Biochemist: A phenylalanine, the first of two adjacent ones in a loop, marks the site on our target, a DUF4369 domain-containing protein from Nonlabens sp. YIK11.

The target sequence is MATFIVNAQDESGTVYLKDGTVKSGLVKSRFFGGFKFKSNESAEAIDYKASEVSGVDVDGKRYRSITIEDGKEINLLLWVEEGKKNLYLRSTTITTASMNGIPSFTTVITYYLEEGNKVTKLGRRLKKKEYSLFEDCPALIQKIKSKDIKRTDMEGIVRYYNQQCGD

Our 63-residue minibinder starts as SYETKHERNKQRWIKEARRLMIEEKKKGTSKEEFKKILRERLPDADEETIDMFADIYDRYRKQ

The two are predicted to dock like this:
Amino acid sequence: MATFIVNAQDESGTVYLKDGTVKSGLVKSRFFGGFKFKSNESAEAIDYKASEVSGVDVDGKRYRSITIEDGKEINLLLWVEEGKKNLYLRSTTITTASMNGIPSFTTVITYYLEEGNKVTKLGRRLKKKEYSLFEDCPALIQKIKSKDIKRTDMEGIVRYYNQQCGD
Amino acid sequence: SYETKHERNKQRWIKEARRLMIEEKKKGTSKEEFKKILRERLPDADEETIDMFADIYDRYRKQ
């Protein structure tokens, strides 16, 4: 009996459809984002849109379809912090031209903070005007101001809130 | 935080593909021959990824 999996691109995963259907099979991440699903090695790949699924679990990571850009866009985002405030991460690879036109690849990271029905777009650094998102937790704000928690550590900020502030 | 097997593979593919693009342009390698080289050097990359790198190479070599 063979216990080896040779294809490193396909990984066991789960797709959660909007209608509640749960499909387990092989999930392949695409280079510029998104996923393809196969029910088995020989099946045809299905390219699910973010609007057609509620989420994808693969490689020990959870992705969820989140409506962003004031309702204009649905995207599969990595669920990086769970709690009273949910933090999602969007990772996009873009191609740029560098010196002498040599192709370059840059990864752009964006965070989205969800609480209730509200989703707030955040950069890599928490801006001072965004402190109001955490104003019910003065201890967190003080740790940010004292630099015990860095403004560039969005995941650490939200984790602290969920562990210490959010009940 | 977002380090996945796919992200690690993707970074490895980018590094090798970029190095190959620079070297093969100097040699005048055609797009189709570049795809063959990519398949040999990136055996775990799917055809969608190979085609994407080849398209980028083709635009780069024509500059």

How do they fit together?

Structural biologist: Every structure and outcome here is a model's prediction, with no experiment behind it. That residue is target Phe31. The binder's first and third helices lie against it and target Phe105. Each mutant is built on the running best and compared with it.

Biochemist: If I14F goes into the binder's first helix, is the complex more or less stable?

Structural biologist: Far less stable, by prediction. Binder Ile14 nestles against target Phe31 and Phe105, and the mutant has no reliable pose. A rigid ring may be too bulky for that space.

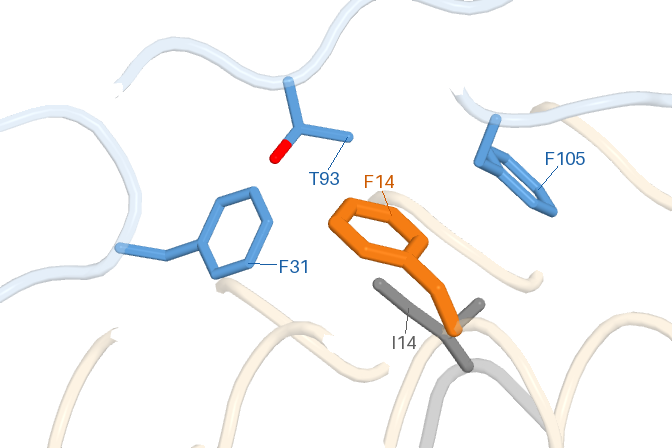
I14F near target Phe31, Thr93 and Phe105, with the old side chain gray, the new one orange and target residues blue. Only one of the repeated predictions is pictured each time, with dashes for its possible hydrogen bonds; only those that persist from model to model count as bonds in the text.

Biochemist: Does H6I/R18N/M21I, all in the first helix, cost us any binding?

Structural biologist: Yes, a large predicted loss. Binder His6 and Arg18 hydrogen-bond to the backbone of target Arg30 and Pro103, respectively, and binder Met21 rests on that proline. The mutant cannot be placed with confidence, and the three substitutions' effects are inseparable.

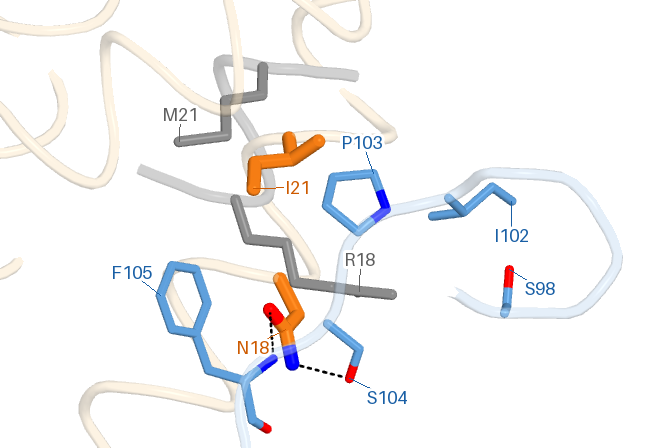
R18N and M21I near target Ile102, Pro103 and Phe105.

Biochemist: Would swapping the running best for M52W, in the third helix, improve our hit?

Structural biologist: Yes, a predicted improvement, and it becomes the running best. Binder Met52 touches target Phe31 and Phe32; tryptophan keeps both and reaches Thr93, Thr95 and Phe105. Its broad ring probably buries more of this patch. Elsewhere, binder Lys5 gains a salt bridge to target Glu11 and binder Glu7 a hydrogen bond to target Ser91, while binder Ser1 and Lys10 lose their side-chain hydrogen bonds.

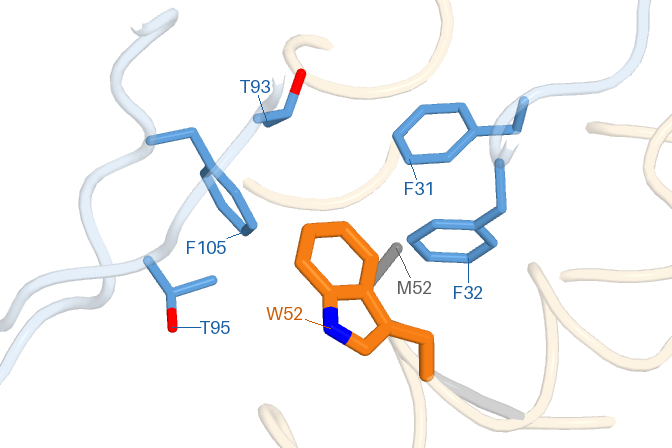
M52W near target Phe31, Phe32, Thr93, Thr95 and Phe105, with the old binder laid onto the new pose.

Biochemist: With K10D in the first helix, is the complex more or less stable?

Structural biologist: Much less stable in the model. Binder Lys10 lies against target Phe31, whereas aspartate makes no lasting contact. A short carboxylate is probably a poor neighbour for that ring. Binder Lys5 also loses its links to target Glu11 and Asp59.

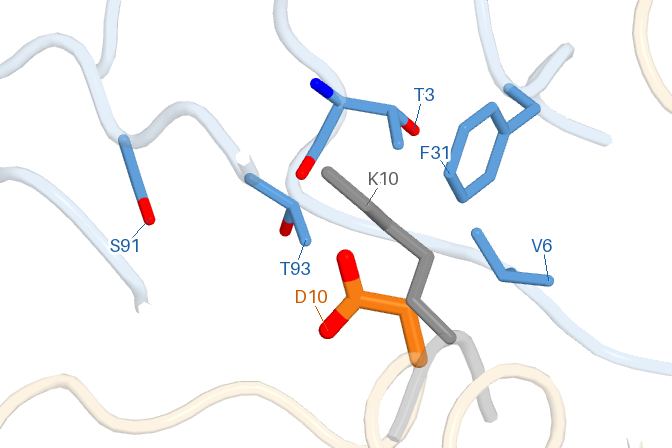
K10D near target Phe31, Ser91 and Thr93.

Biochemist: Does W13M/L42I/D44M, in the first helix and the loop before the third, cost us binding?

Structural biologist: No, it is predicted to gain binding, and we carry all three forward alongside Trp52. Binder Met13 keeps target Phe31 but releases Val6, which binder Ile42 touches as leucine does. At binder position 44, methionine gives up a salt bridge to target Lys28 and a hydrogen bond to Ala8, but lies along target Val6, Asn7 and Ala8 and pairs backbone to backbone with Val6. Binder Arg12 gains a hydrogen bond to target Asn7's backbone, and binder Lys5 a salt bridge to target Asp59. A closer fit to the target's N-terminal stretch may explain the gain, though no substitution can claim it alone.

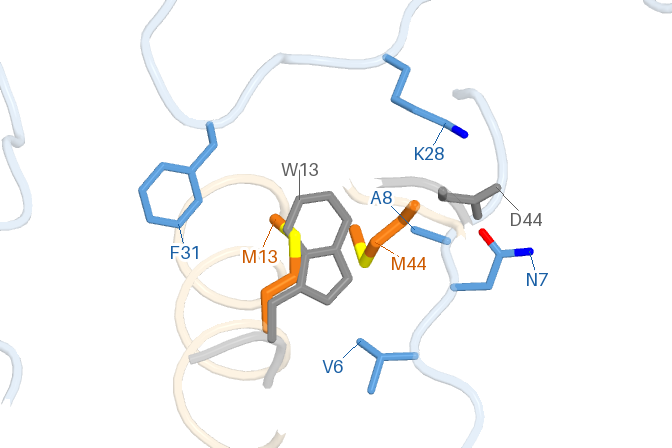
D44M and W13M near target Val6, Asn7, Ala8, Lys28 and Phe31.

Biochemist: Would E7Q/R12M/E48M, across the first and third helices, improve our hit?

Structural biologist: No, a major predicted setback. Binder Gln7 still hydrogen-bonds to target Ser91. But binder Met12 loses arginine's bond to target Asn7, and binder Met48 loses glutamate's salt bridge to target Arg30. Both keep their nonpolar contacts, so the missing polar links are plausible causes.

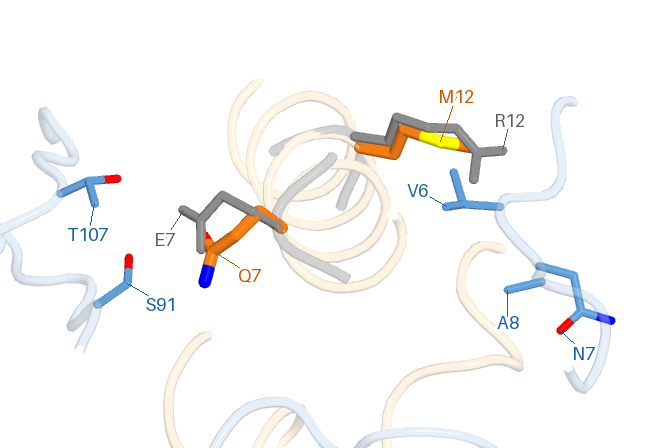
R12M and E7Q near target Val6, Asn7 and Ser91.

Biochemist: Is the complex more or less stable with Y2D/R41I/F53V?

Structural biologist: Far less stable, as computed, with no dependable pose. Binder Tyr2, near the chain's start, only grazes target Leu78. Binder Arg41, in the second helix, pairs with target Val6 through its backbone, and binder Phe53, in the third, meets target Phe31 and Phe105. Shrinking that ring could leave a cavity, but this mutant doesn't isolate it.

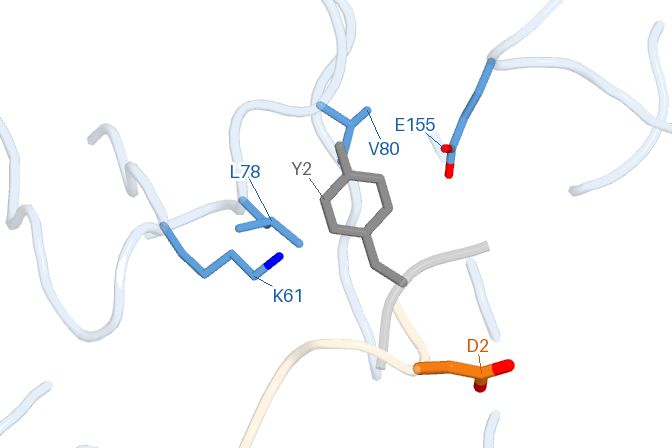
Y2D near target Lys61 and Leu78, with the mutant laid onto the earlier design's pose.

Biochemist: Does E7L/R12L/M44F cost us any binding?

Structural biologist: Yes, the predicted loss is large. Binder Leu7 trades the hydrogen bond to target Ser91 for contact with Thr107 and Ile109. Binder Leu12 lets go of the target, and binder Phe44 keeps only target Asn7, losing the backbone pairing with Val6. The hold on that N-terminal stretch appears to loosen.

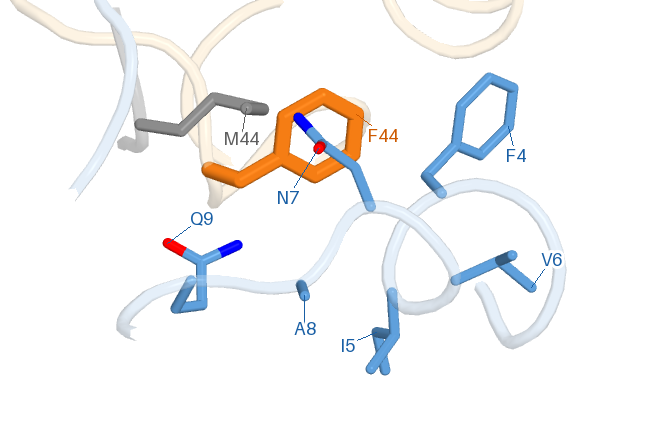
M44F near target Val6, Asn7 and Ala8.

Biochemist: Would H6V/I42F/T49F improve on the running best?

Structural biologist: No, the model expects a severe setback. Binder Val6 only brushes target Ser29 and lacks histidine's hydrogen bond to the Arg30 backbone. The new rings at binder 42 and 49, the latter in the third helix, merely keep the existing partners, target Val6 and Phe31. Binder Arg12 also disengages, perhaps displaced by the extra bulk.

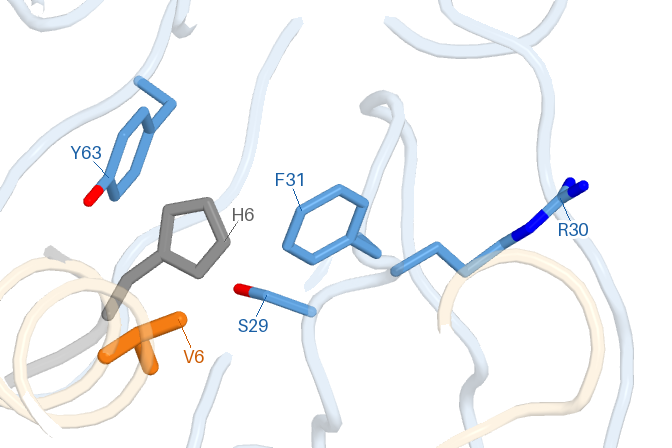
H6V near target Ser29, Arg30 and Phe31.

Biochemist: If Y2F/K10L/R19K goes in, is the complex more or less stable?

Structural biologist: Much less stable, by prediction. Binder Phe2 loses tyrosine's faint touch, binder Leu10 still meets target Phe31, and position 19, in the first helix, has no regular partner either way. Yet the pose shifts, and binder Lys5 parts from target Asp59. The local contacts don't explain so large a change.

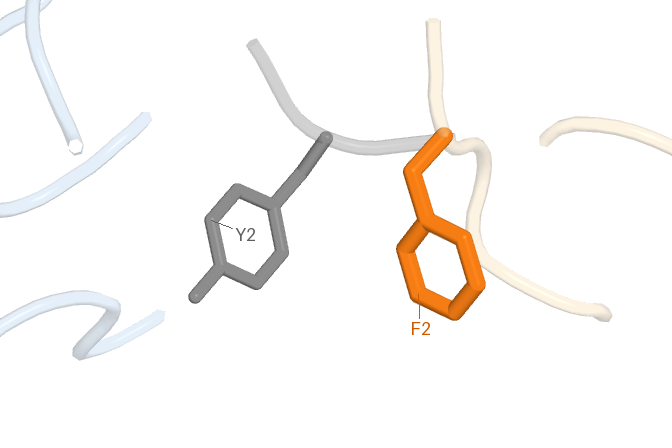
Y2F, with the old binder laid onto the new pose and no target residue close enough to draw.

Biochemist: Does K10S/P43L/D46T cost us binding?

Structural biologist: Yes, computed binding falls sharply. Binder Ser10 retains target Phe31. In the binder's loop, Pro43 touches target Ile5, Val6 and Asn7, but leucine keeps only Ile5, and Thr46 cannot replace aspartate's salt bridge to target Arg30. Losing the loop's shape and charge may both contribute.

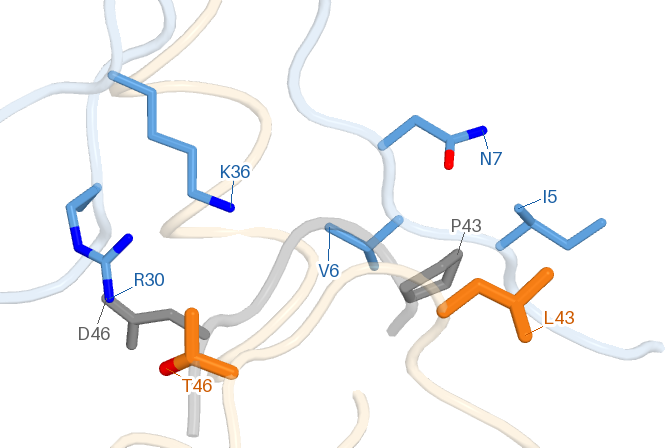
P43L and D46T near target Ile5, Val6, Asn7 and Arg30.

Biochemist: Would switching to E7Q/E48F/I56Y improve our hit?

Structural biologist: No, a large predicted setback, with the pose left uncertain. Glutamine at binder 7 can keep its hydrogen bond, as we saw, but Phe48 removes a charge facing target Arg30. Binder Ile56, in the third helix, fits against target Thr95, Pro103 and Phe105, where tyrosine may be too big. The blame can't be divided.

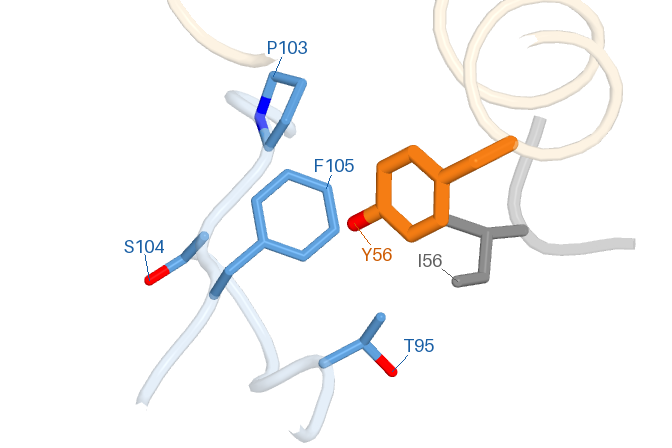
I56Y near target Thr95, Pro103 and Phe105.

Biochemist: With Y2A/R18D/R41K, is the complex more or less stable?

Structural biologist: Far less stable in the prediction. Binder Ala2 is marginal, like the tyrosine. Binder Asp18 still touches target Phe105 but loses the hydrogen bond to Pro103, and binder Lys41 loses the backbone pairing with target Val6. That lost pairing could matter, as could an acid beside a nonpolar patch.

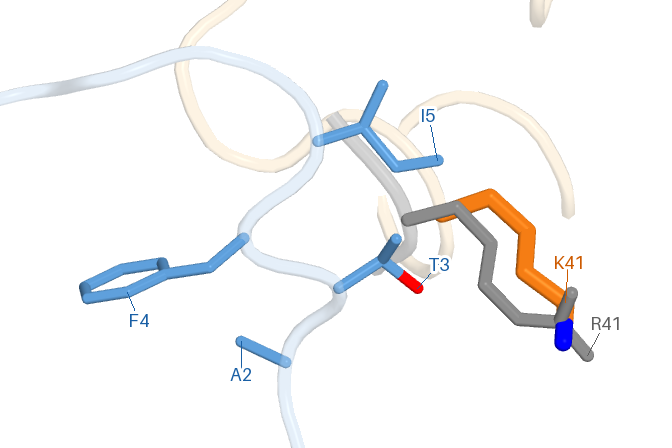
R41K near target Thr3, Phe4 and Ile5.

Biochemist: Does R19Q cost us any binding?

Structural biologist: No cost; predicted binding holds, and the running best stays. Neither side chain at binder 19 engages the target consistently, which probably explains the tolerance.

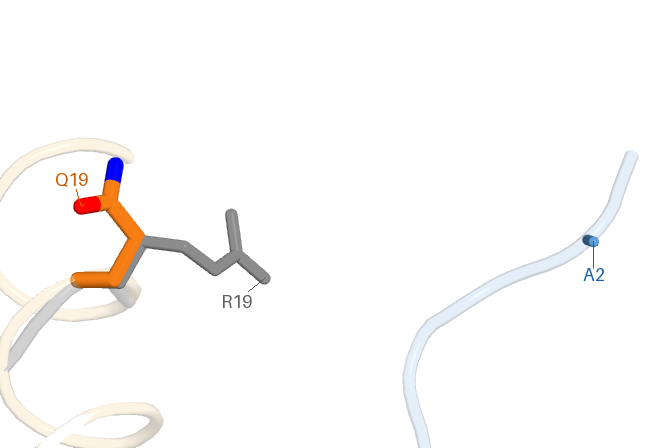
R19Q near target Ala2.

Biochemist: Would swapping in E48W improve our hit?

Structural biologist: No, a major setback in the model. Binder Trp48 lies against target Arg30 and Phe32, but glutamate's salt bridge is gone, and binder Lys5 separates from target Asp59. With this substitution isolated, and methionine and phenylalanine also appearing in poor mutants, I infer that this position wants its negative charge.

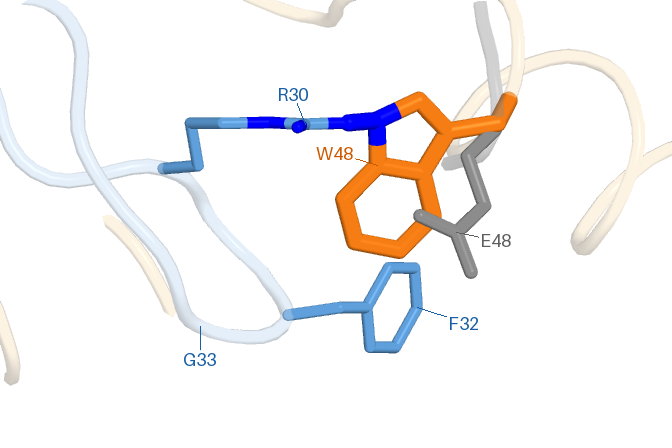
E48W near target Arg30 and Phe32.

Biochemist: If K5R goes into the first helix, is the complex more or less stable?

Structural biologist: About equally stable, as computed, so we keep lysine. Binder Arg5 preserves the salt bridges to target Glu11 and Asp59 and the backbone hydrogen bond to Asp59. Either positive side chain seems to suit this acidic pair.

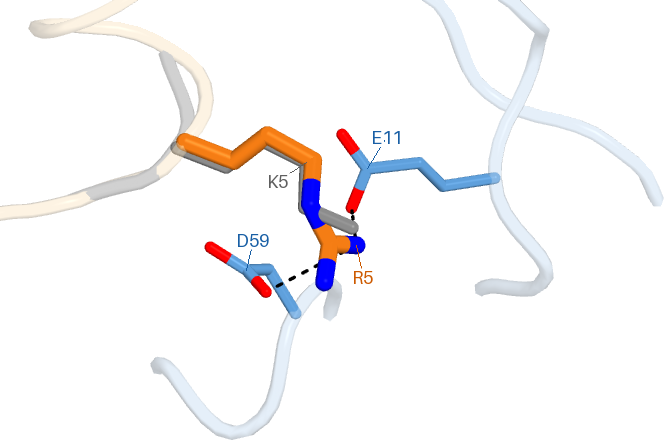
K5R near target Glu11 and Asp59.

Biochemist: Does R18K cost us anything in binding?

Structural biologist: No, binding is expected to hold, though the running best keeps arginine. Binder Lys18 loses the hydrogen bond to target Pro103 and only skims Ile102, Pro103 and Phe105. So that bond looks dispensable. The mutants with asparagine or aspartate here may suffer from lost length or charge, or from their other substitutions.

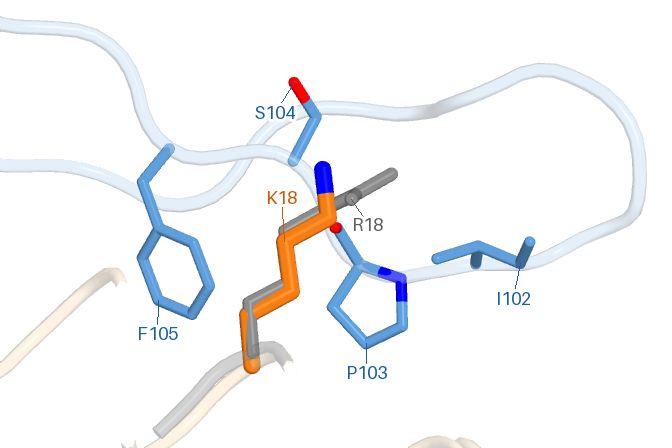
R18K near target Ile102, Pro103 and Phe105.

Biochemist: Would W52T improve on the running best?

Structural biologist: No, a large predicted setback. Binder Thr52 keeps only target Phe32, giving up Phe31, Thr93, Thr95 and Phe105, and binder Lys5 again loses target Asp59. Threonine, methionine and tryptophan together suggest that this position rewards broad nonpolar coverage.

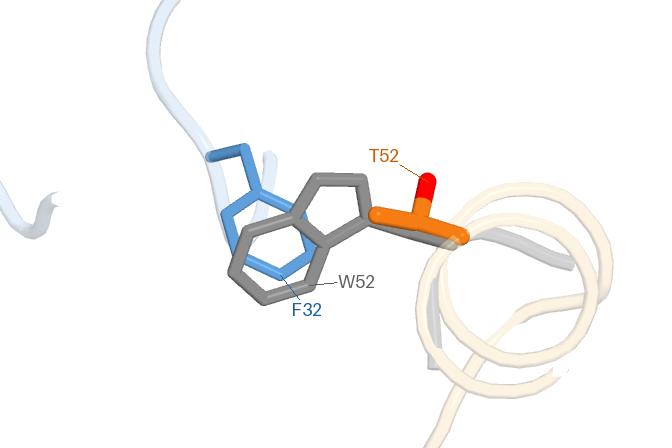
W52T near target Phe32, with the old binder laid onto the new pose.

Biochemist: With H6Q/T49D/Q63Y, is the complex more or less stable?

Structural biologist: Much less stable, by prediction, and no pose is trustworthy. Binder His6 contacts target Ser29 and Arg30, binder Thr49 sits against target Phe31, and the binder's terminal Gln63 hydrogen-bonds to target Gly101's backbone. Burying aspartate beside Phe31 could be costly, but any of the three may contribute.

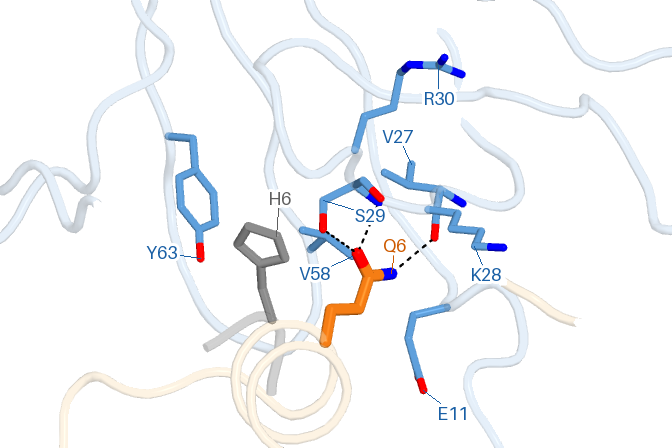
H6Q near target Ser29, Arg30 and Tyr63.

Biochemist: Which design comes out best overall?

Structural biologist: The one carrying W13M/L42I/D44M/M52W. It is predicted to bind far better than the start, with a confidently modelled interface.

Its sequence is SYETKHERNKQRMIKEARRLMIEEKKKGTSKEEFKKILRERIPMADEETIDWFADIYDRYRKQ

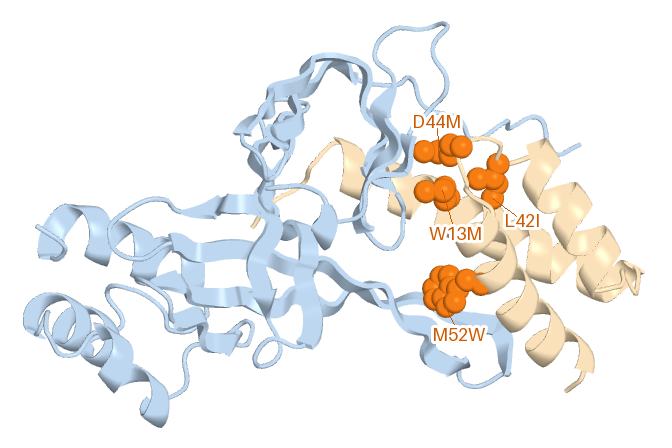
The final complex, with the target pale blue, the binder pale orange and the side chains that differ from the start as orange spheres.

Biochemist: So what does this target want from a binder?

Structural biologist: The predictions favor a fitted nonpolar core around target Phe31, Phe32 and Phe105: a broad ring at binder 52 and isoleucine at 14, supported by Phe53 and Ile56. Around it they favor a positive residue at binder 5 for target Glu11 and Asp59, glutamate at 48 and probably aspartate at 46 for target Arg30, and lysine at 10 against target Phe31.

The best design also holds target Ile5 through Ala8 with binder Arg12 and residues 41 to 44, and bonds binder His6 to the backbone of target Arg30, though that evidence comes only from combined substitutions. Binder 18 accepts arginine or lysine, and 19 accepts glutamine. The predictions argue against phenylalanine at binder 14, aspartate at 10, a small side chain at 52, and trading the charge at 48 for nonpolar bulk.